# Editing a nanobody against the ribonuclease VapC

## The starting design

The starting design was a nanobody (VHH) of 123 residues, modelled against the bacterial ribonuclease VapC. All structures and binding outcomes described here came from computation, and none was measured in an experiment.

Target sequence: MNVVDSSAWLEYFADGPNAGDFAEAIQDADNLVVPSITLFEVFKRIRVQRDSEIALRAVSQMRRGTVVDLDADLAIAAADLSADLRLALADSVILATAQAHDATVWTQDSDFEGLEKVEYRVHRA

Starting binder sequence: QLQLQESGPGLVKPSETLSLTCTVSGGSVSDGHYSWGWIRQPPGKGLEWIGHIIKFGFTFYNPSLENRVTISVDTSKNQFSLKLSSVTAADTAVYYCARTPLGRGRDIDAAVRGQGTLVTVSS

Structure prediction before any mutation:
């Protein structure tokens, strides 16, 4: 099972240098878990930087995985992670979602670096 | 073995649209590990990246050409295409289709190219 955070999604959709590192997790839809907050972050970024049509296409591809909403139990689990690991709101929700599904987190956000079951890639320009 | 074959008219009139097709064999245009693109070489000049397309229809174009370029994929024929509108004599070049690893679409040195086809823009 895989969770791809927003930084990795955005790298993939920009065809950035790390896109190939994230491609297997992204394209394996049967094993892809999508925290719904990543839909918000990816849609907003692409809509602002490019246009709404491209943003809708990106979200359409993300939704090929299993979208997981933030419910009360998950919110509490995320709050514990945020407090324990000093993670921001979105990062803690993504990590809590991954843990609830025994999933590996794929990211190029350094806030995840060194955490268990995280495939971190250094961002390259 | 992967093979890329360019096809299309070798002569195009000024102001018209240059249209080329790349037929892929020994591989699939739907393979998400690759990007599919076009490179050109004007007479006596170096190679110039035109643009590429990745899985799900996302396109990337050379900024100097982007208002005139369209790249598309036909998965049923295992082909991808280039349209370059409003051509001038400056668009005369050898045109290559290319496959590159995902994330390296702009890297001409990482490309596997076809043999190339000369397109001349002339009255």
């Amino acid at each position: 099972m895989n969770v791809v955070d927003s930084s990795a999604w955005l790298e993939y959709f920009a065809d950035g240098p790390n896109a190939g590192d994230f491609a297997e997790a992204i394209q394996d839809a049967d094993n892809l878990v999508v925290p719904s907050i990543t839909l918000f972050e990816v849609f907003k970024r692409i809509r602002v930087q490019r246009d709404s049509e491209i943003a809708l296409r990106a979200v359409s591809q993300m939704r090929r995985g299993t979208v997981v909403d933030l419910d009360a139990d998950l919110a509490i689990a995320a709050a514990d992670l945020s407090a324990d690991l000093r993670l921001a709101l979105a990062d803690s929700v993504i990590l809590a979602t991954a843990q609830a599904h025994d999933a590996t987190v794929w990211t190029q956000d350094s806030d995840f670096e060194g955490l268990e079951k995280v495939e971190y890639r250094v961002h390259r320009a | 073995q992967l093979q890329l074959q360019e096809s299309g008219p070798g002569l195009v009139k000024p102001s018209e649209t240059l249209s080329l097709t790349c037929t892929v064999s020994g591989g699939s245009v739907s393979d998400g590990h690759y990007s599919w693109g076009w490179i050109r070489q004007p007479p006596g000049k170096g190679l110039e990246w035109i643009g590429h397309i990745i899985k799900f229809g996302f396109t990337f174009y050379n900024p100097s050409l982007e208002n005139r370029v369209t790249i598309s994929v036909d998965t049923s024929k295992n082909q991808f295409s280039l349209k370059l509108s409003s051509v001038t004599a400056a668009d005369t070049a050898v045109y290559y289709c290319a496959r590159t690893p995902l994330g390296r679409g702009r890297d001409i040195d990482a490309a596997v190219r076809g043999q190339g086809t000369l397109v001349t823009v002339s009255s």

Residues are numbered sequentially along each chain, without an antibody numbering scheme.

The nanobody sat across a mostly helical surface and a short loop containing target D15. From CDR2, binder F56 rested on target Q61 and R64, binder F58 on target F13, I54, R57 and A58, and binder F60 on target A14 and D15. From CDR3, binder L102 lay against target Y12, A19 and G20. Binder H52 hydrogen-bonded to target D15, while the backbones of binder G32, G57 and G103 bonded to target Q27, R57 and D15, respectively.

## Variant 1: H33->Y

Binder H33, in CDR1, had no stable contact with the target. Replacing it with tyrosine was predicted to be helpful. The new ring packed against target A23, and its greater reach probably let it cover a patch of helix left open by that small side chain. This variant became the running best.

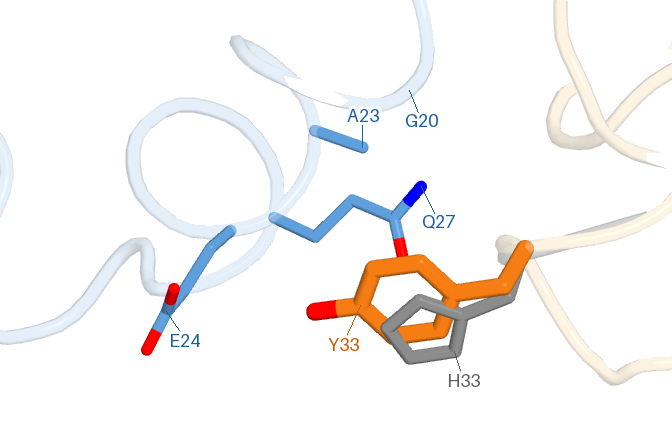
H33->Y near target G20, A23, E24 and Q27, with the old side chain in gray, the new one in orange and target residues in blue. Throughout, dashed lines are the polar contacts of just the one model drawn; the text goes by what most predictions agree on, which may be fewer bonds.

## Variant 2: H52->L

This edit put leucine in place of binder H52, the CDR2 residue hydrogen-bonded to target D15. The change was computed to be unfavorable and was not kept. Leucine still touched D15 but could not hydrogen-bond to its carboxylate. Elsewhere, binder R106 gained a hydrogen bond to the D15 backbone, and binder F56 lost contact with target R64. In this setting, the losses apparently outweighed the gain.

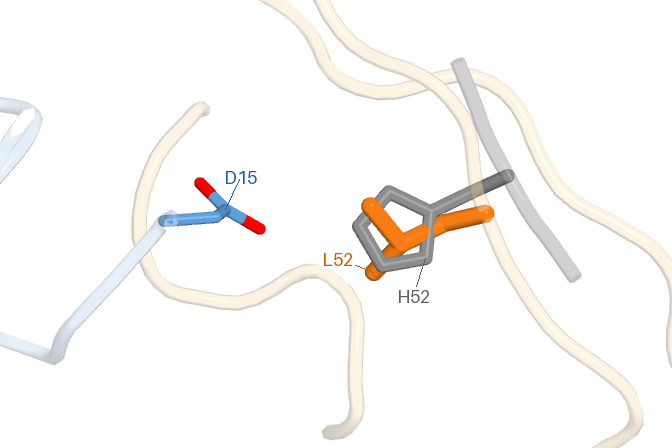
H52->L beside target D15.

## Variant 3: F56->L

In the running best, binder F56 leaned on target Q61 and R64, and its backbone hydrogen-bonded to target R57. Leucine at this CDR2 position was predicted to be very harmful. The variant could not be placed reliably on the target, so its contacts were unknown. A flat ring may suit the long glutamine and arginine side chains better than a smaller, branched group does.

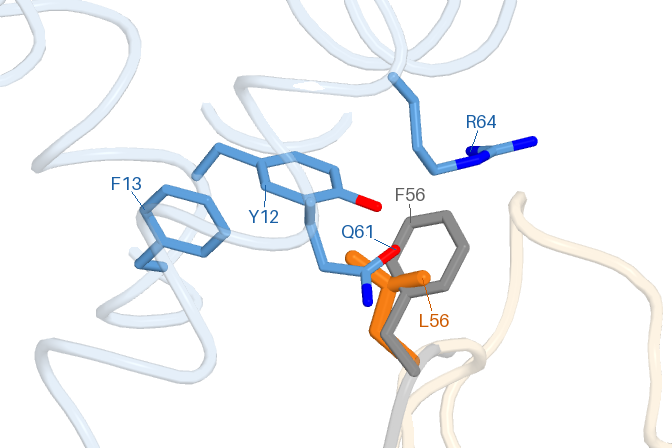
F56->L, overlaid on the earlier design's pose, with target Y12, F13, Q61 and R64.

## Variant 4: L102->I

Binder L102, which touched target Y12, A19 and G20 from CDR3, became its isomer isoleucine. The computed effect was unfavorable, and leucine stayed. Isoleucine kept only the contact with A19. Branching closer to the backbone seemed to fit this patch less well, at least with the rest of the binder as it then stood.

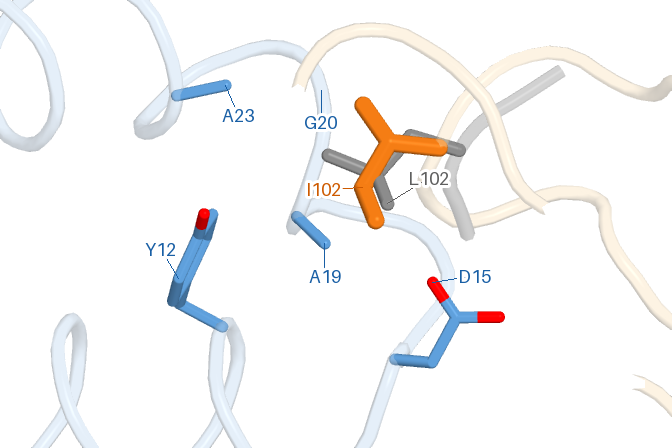
L102->I among target Y12, D15, A19, G20 and A23.

## Variant 5: F60->W

Tryptophan replaced binder F60, the CDR2 ring lying on target A14 and D15. This edit was predicted to be strongly harmful. No dependable pose emerged. One possibility was that the larger indole could not fit against the target loop while the surrounding binder residues remained unchanged.

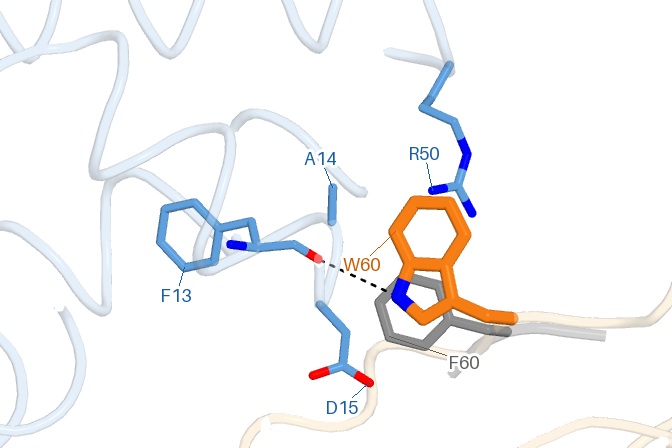
F60->W with target F13, A14, D15 and R50.

## Variant 6: K55->L

Binder K55, in CDR2, only grazed target Y12 and Q27. Exchanging it for leucine was computed to be highly unfavorable. Leucine did pack against Q27, so the contacts did not explain the drop. Lysine's charge or flexibility may have mattered more than its light touch suggested.

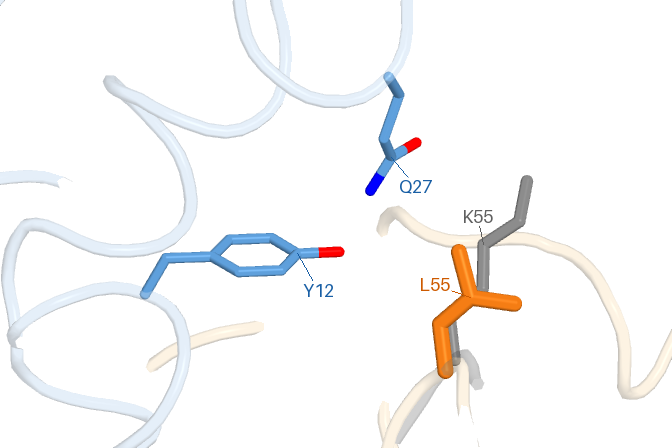
K55->L next to target Y12 and Q27.

## Variant 7: F60->K

Here the ring of binder F60, resting on target A14 and D15, gave way to lysine. The prediction was that this would be very harmful, and the model found no trustworthy placement. A positive charge near an aspartate can look attractive, but a thin, flexible chain probably could not replace the ring's packing surface.

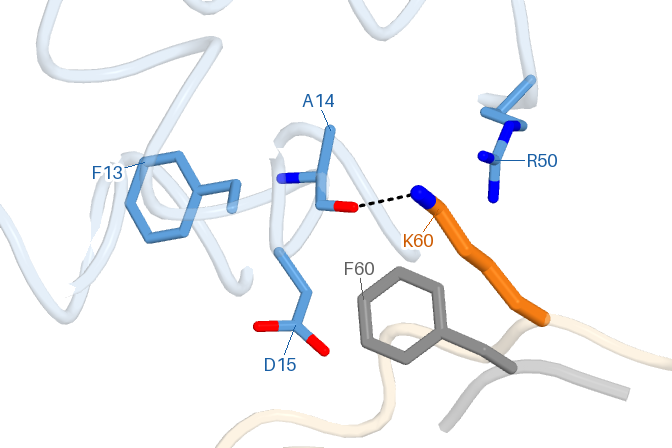
F60->K with target F13, A14, D15 and R50.

## Variant 8: L102->G

Changing binder L102 to glycine removed the side chain that met target Y12, A19 and G20. The removal was computed to be strongly unfavorable. The binding geometry became uncertain, plausibly because glycine both gave up hydrophobic packing and made CDR3 more flexible.

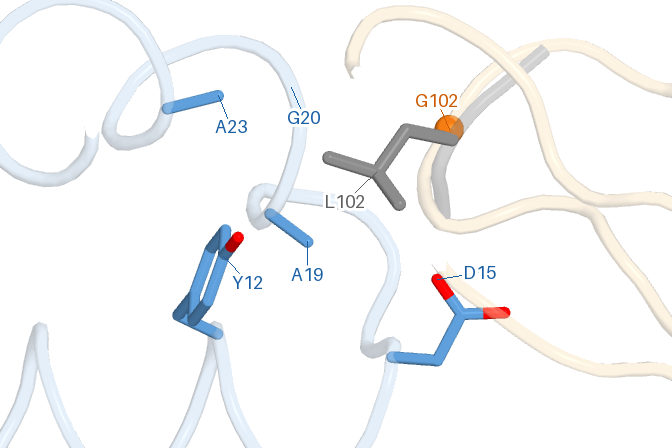
L102->G, overlaid on the earlier design's pose, with target Y12, D15, A19, G20 and A23.

## Variant 9: F58->M

Binder F58, nestled in CDR2 against target F13, I54, R57 and A58, was changed to methionine. A large harmful effect was predicted. Methionine retained target F13, I54 and A58 but no longer packed against R57. Hydrophobicity alone was apparently insufficient here, and a broad, rigid ring probably filled the site more completely.

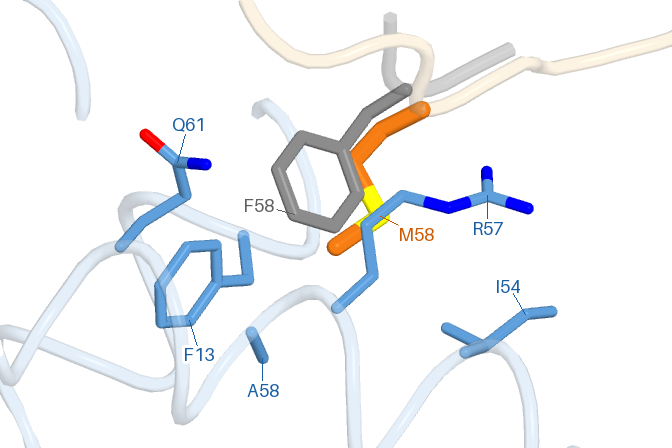
F58->M among target F13, I54, R57, A58 and Q61.

## Variant 10: G32->Q

Glutamine was introduced at binder G32, whose backbone hydrogen-bonded to target Q27 from CDR1. The result was computed to be highly unfavorable, and the complex had no reliable arrangement. There may have been little room for a side chain, or the loop may have needed backbone angles that glycine adopts most easily.

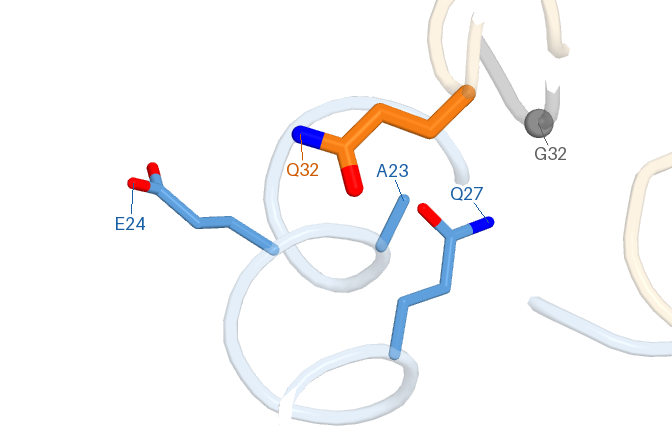
G32->Q near target A23, E24 and Q27.

## Variant 11: F60->Y

This edit added a hydroxyl to the ring of binder F60, which contacted target A14 and D15. Small as it was, the addition was predicted to be very harmful. Without a credible pose, the cause remained open, though the hydroxyl might have been crowded or buried without a partner. The running best still differed from the start only by H33->Y.

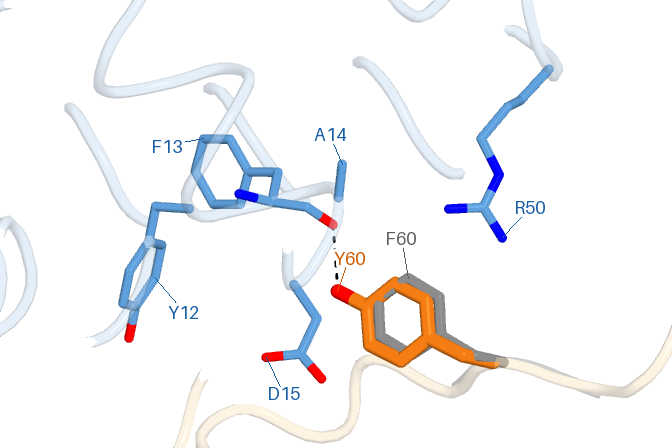
F60->Y with target Y12, F13, A14, D15 and R50.

## Variant 12: Y33->L, K55->N, F56->Y and L102->F

All three CDRs changed together. Binder Y33, on target A23, became leucine, and binder K55, brushing target Y12 and Q27, became asparagine. Binder F56, engaging target R57, Q61 and R64, became tyrosine, and binder L102, on target Y12, A19 and G20, became phenylalanine.

The combination was computed to be strongly unfavorable and yielded no well-defined pose. Reshaping several packing surfaces at once may have spoiled the fit, but no individual edit could be blamed.

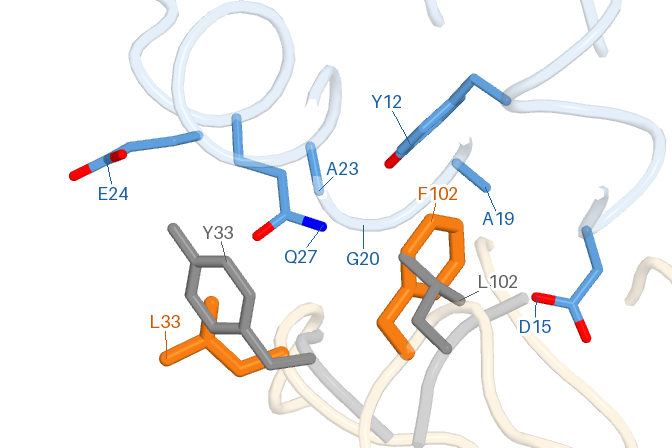
L102->F and Y33->L with target Y12, A19, G20, A23, E24 and Q27.

## Variant 13: G32->T, Y33->K, H52->R and F58->D

In CDR1, threonine replaced binder G32, bonded to target Q27, and lysine replaced binder Y33, on target A23. In CDR2, arginine replaced binder H52, bonded to target D15, and aspartate replaced binder F58, against target F13, I54, R57 and A58.

Together these edits were predicted to be severely harmful. The binder could not be positioned with confidence. Putting a carboxylate into the largely nonpolar site of binder F58 was one plausible cost, although it was not separated from the other edits.

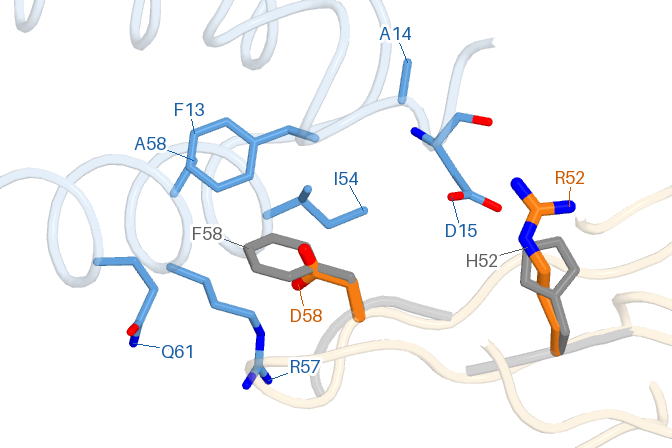
F58->D and H52->R, overlaid on the earlier design's pose, with target F13, D15, I54, R57 and A58.

## Variant 14: Y33->F, H52->L, F60->W and L102->I

Binder Y33, on target A23, became phenylalanine, and binder H52, bonded to target D15, became leucine. Binder F60, on target A14 and D15, became tryptophan, and binder L102, on target Y12, A19 and G20, became isoleucine. This set was computed to be favorable, and all four edits entered the running best.

Binder F33 now spread over target A23, E24 and Q27, while binder L52 rested against target D15. Binder W60 packed against target A14 and hydrogen-bonded to the backbone of target F13, something a phenylalanine side chain cannot do. Binder I102 touched target Y12 and A19.

Unedited residues changed partners too. The backbone bond of binder G32 moved from target Q27 to Y12, and binder F58 exchanged target R57 for I46. Binder F56 lost target R64, whose positive charge now lay near that of binder K55.

H52->L, F60->W and L102->I had each been predicted to be harmful alone, and Y33->F had not been tried alone. The group probably allowed a slightly different seating, in which side chains that had fitted poorly could be accommodated.

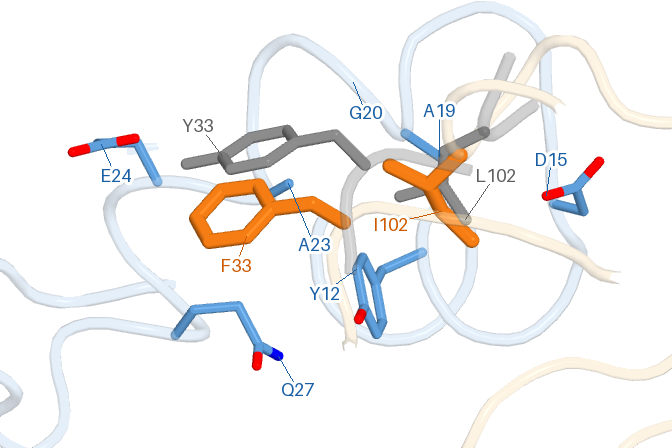
L102->I and Y33->F with target Y12, A19, G20, A23, E24 and Q27.

## Variant 15: I102->L

Binder I102, touching target Y12 and A19 in the new running best, was returned to leucine. The reversal was predicted to be very harmful, so isoleucine stayed.

Leucine reached target G20 again, and other earlier features returned. Binder G32 bonded to target Q27 instead of Y12, and binder F56 regained target R64. Binder F33 lost target Q27, and binder K55 was no longer close to target R64. Isoleucine thus seemed to support the new seating. Comparison with variant 4 showed that the preferred isomer depended on the other binder residues.

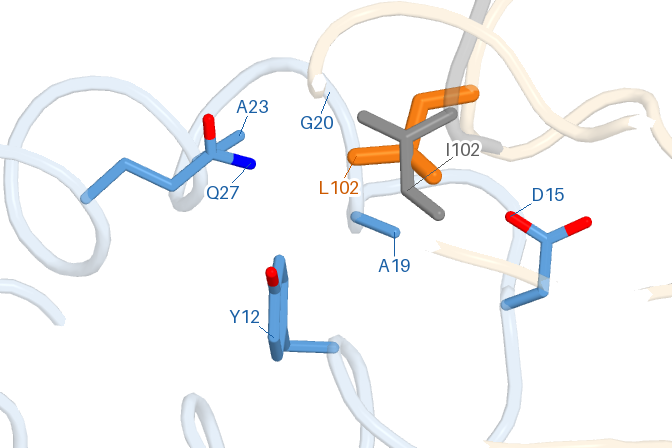
I102->L among target Y12, D15, A19, G20, A23 and Q27.

## Variant 16: I54->L, T59->Q, W60->Y and I102->F

Binder I54, against target F13 and D15, became leucine, and binder T59, whose backbone bonded to target R50, became glutamine. Tyrosine replaced binder W60 at target F13 and A14, and phenylalanine replaced binder I102 at target Y12 and A19.

The computed outcome was highly unfavorable, with no reliable pose, and the edits were dropped. Losing the indole's hydrogen bond or crowding binder position 102 could have contributed, but the effects could not be disentangled.

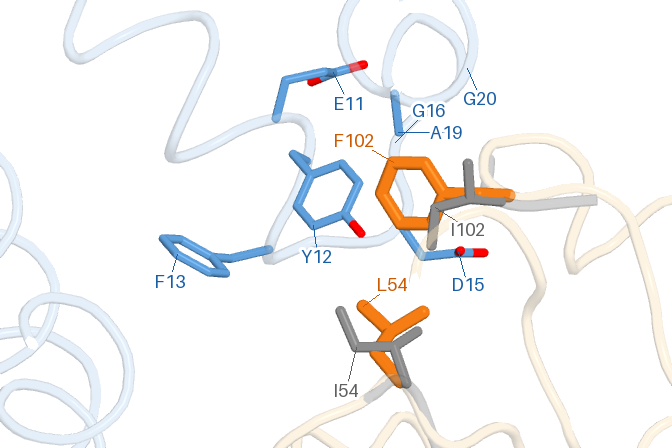
Binder I102->F and I54->L, overlaid on the earlier design's pose, with target Y12, F13, D15, A19 and G20.

## Variant 17: T100->S

Binder T100, in CDR3, made no lasting contact with the target. Trimming it to serine was predicted to be helpful, and the variant became the running best. Serine made no steady contact either, but binder K55 gained a hydrogen bond to target Q27. The benefit was presumably indirect, with the loss of a methyl group letting the loops settle differently.

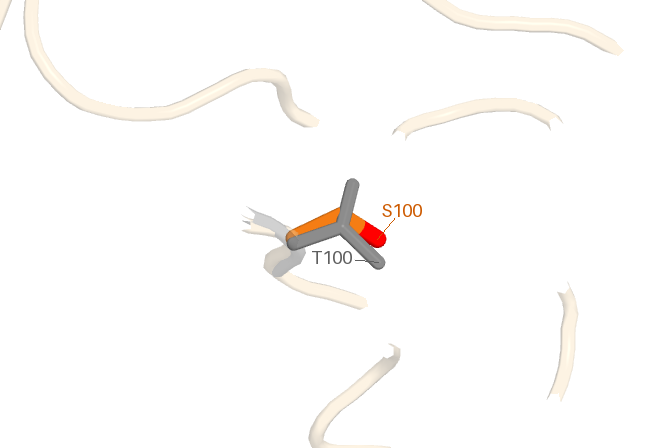
T100->S, with no target residue close enough to be drawn.

## Variant 18: L52->F, G57->Y, F58->V and W60->Y

These edits all fell in CDR2. Binder L52, on target D15, became phenylalanine, and binder G57, only skimming target R57, became tyrosine. Binder F58, against target F13, I54 and A58, became valine, and binder W60, at target F13 and A14, became tyrosine.

The set was computed to be strongly unfavorable and was not carried forward. No convincing placement was found. Added bulk at binder positions 52 and 57, a missing ring at 58 and the loss of the indole at 60 were all possible causes.

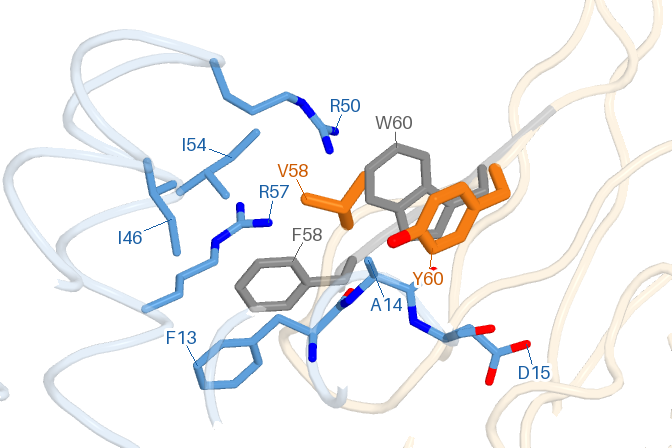
F58->V and W60->Y, overlaid on the earlier design's pose, with target F13, A14, D15, I46, R50, I54 and R57.

## The final design

The best design overall was variant 17, which differed from the start by H33->F, H52->L, F60->W, T100->S and L102->I. Together these edits were predicted to be very helpful, although the modelled interface carried only moderate confidence.

Final binder sequence: QLQLQESGPGLVKPSETLSLTCTVSGGSVSDGFYSWGWIRQPPGKGLEWIGLIIKFGFTWYNPSLENRVTISVDTSKNQFSLKLSSVTAADTAVYYCARSPIGRGRDIDAAVRGQGTLVTVSS

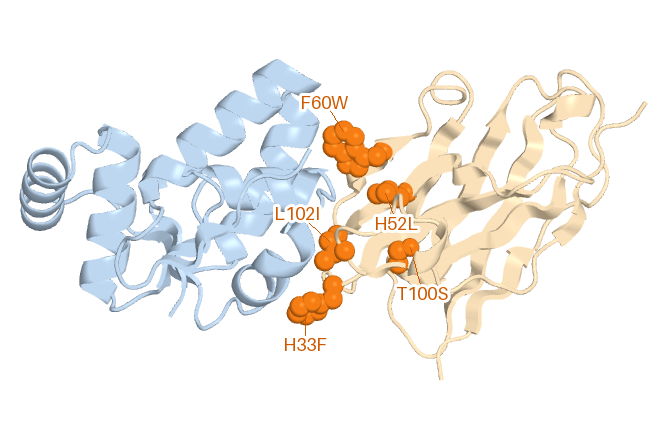
The whole final complex, with the target in pale blue, the binder in pale orange and the side chains that differ from the start as orange spheres.

## What this target wanted from a binder

On the helices, the predictions favored aromatic rings: binder F58 against target F13, I54 and A58, binder F56 against target Q61, and binder F33 across target A23, E24 and Q27. Target Y12 and A19 were best served by a branched hydrophobic residue at binder position 102. Binder G32 supplied a backbone hydrogen bond to target Y12, and binder K55 bonded to target Q27 despite the nearby positive charge of target R64.

Around the target loop, the favored design combined packing with polar contacts. Binder W60 covered target A14 and bonded to the backbone of target F13. Target D15 met binder L52, hydrogen-bonded to the backbones of binder G103 and G105, and formed a salt bridge with binder R106, which also bonded to the backbones of target A14 and D15. Away from direct contact, serine was preferred to threonine at binder position 100.

The predictions argued against replacing the rings at binder positions 56 and 58 with leucine and methionine, respectively. They also disfavored glutamine at 32, leucine at 55, lysine or tyrosine at 60, and glycine at 102. Binder L52, W60 and I102 were favored when introduced together with F33 and disfavored when introduced singly, so the predictions supported keeping those four as a set.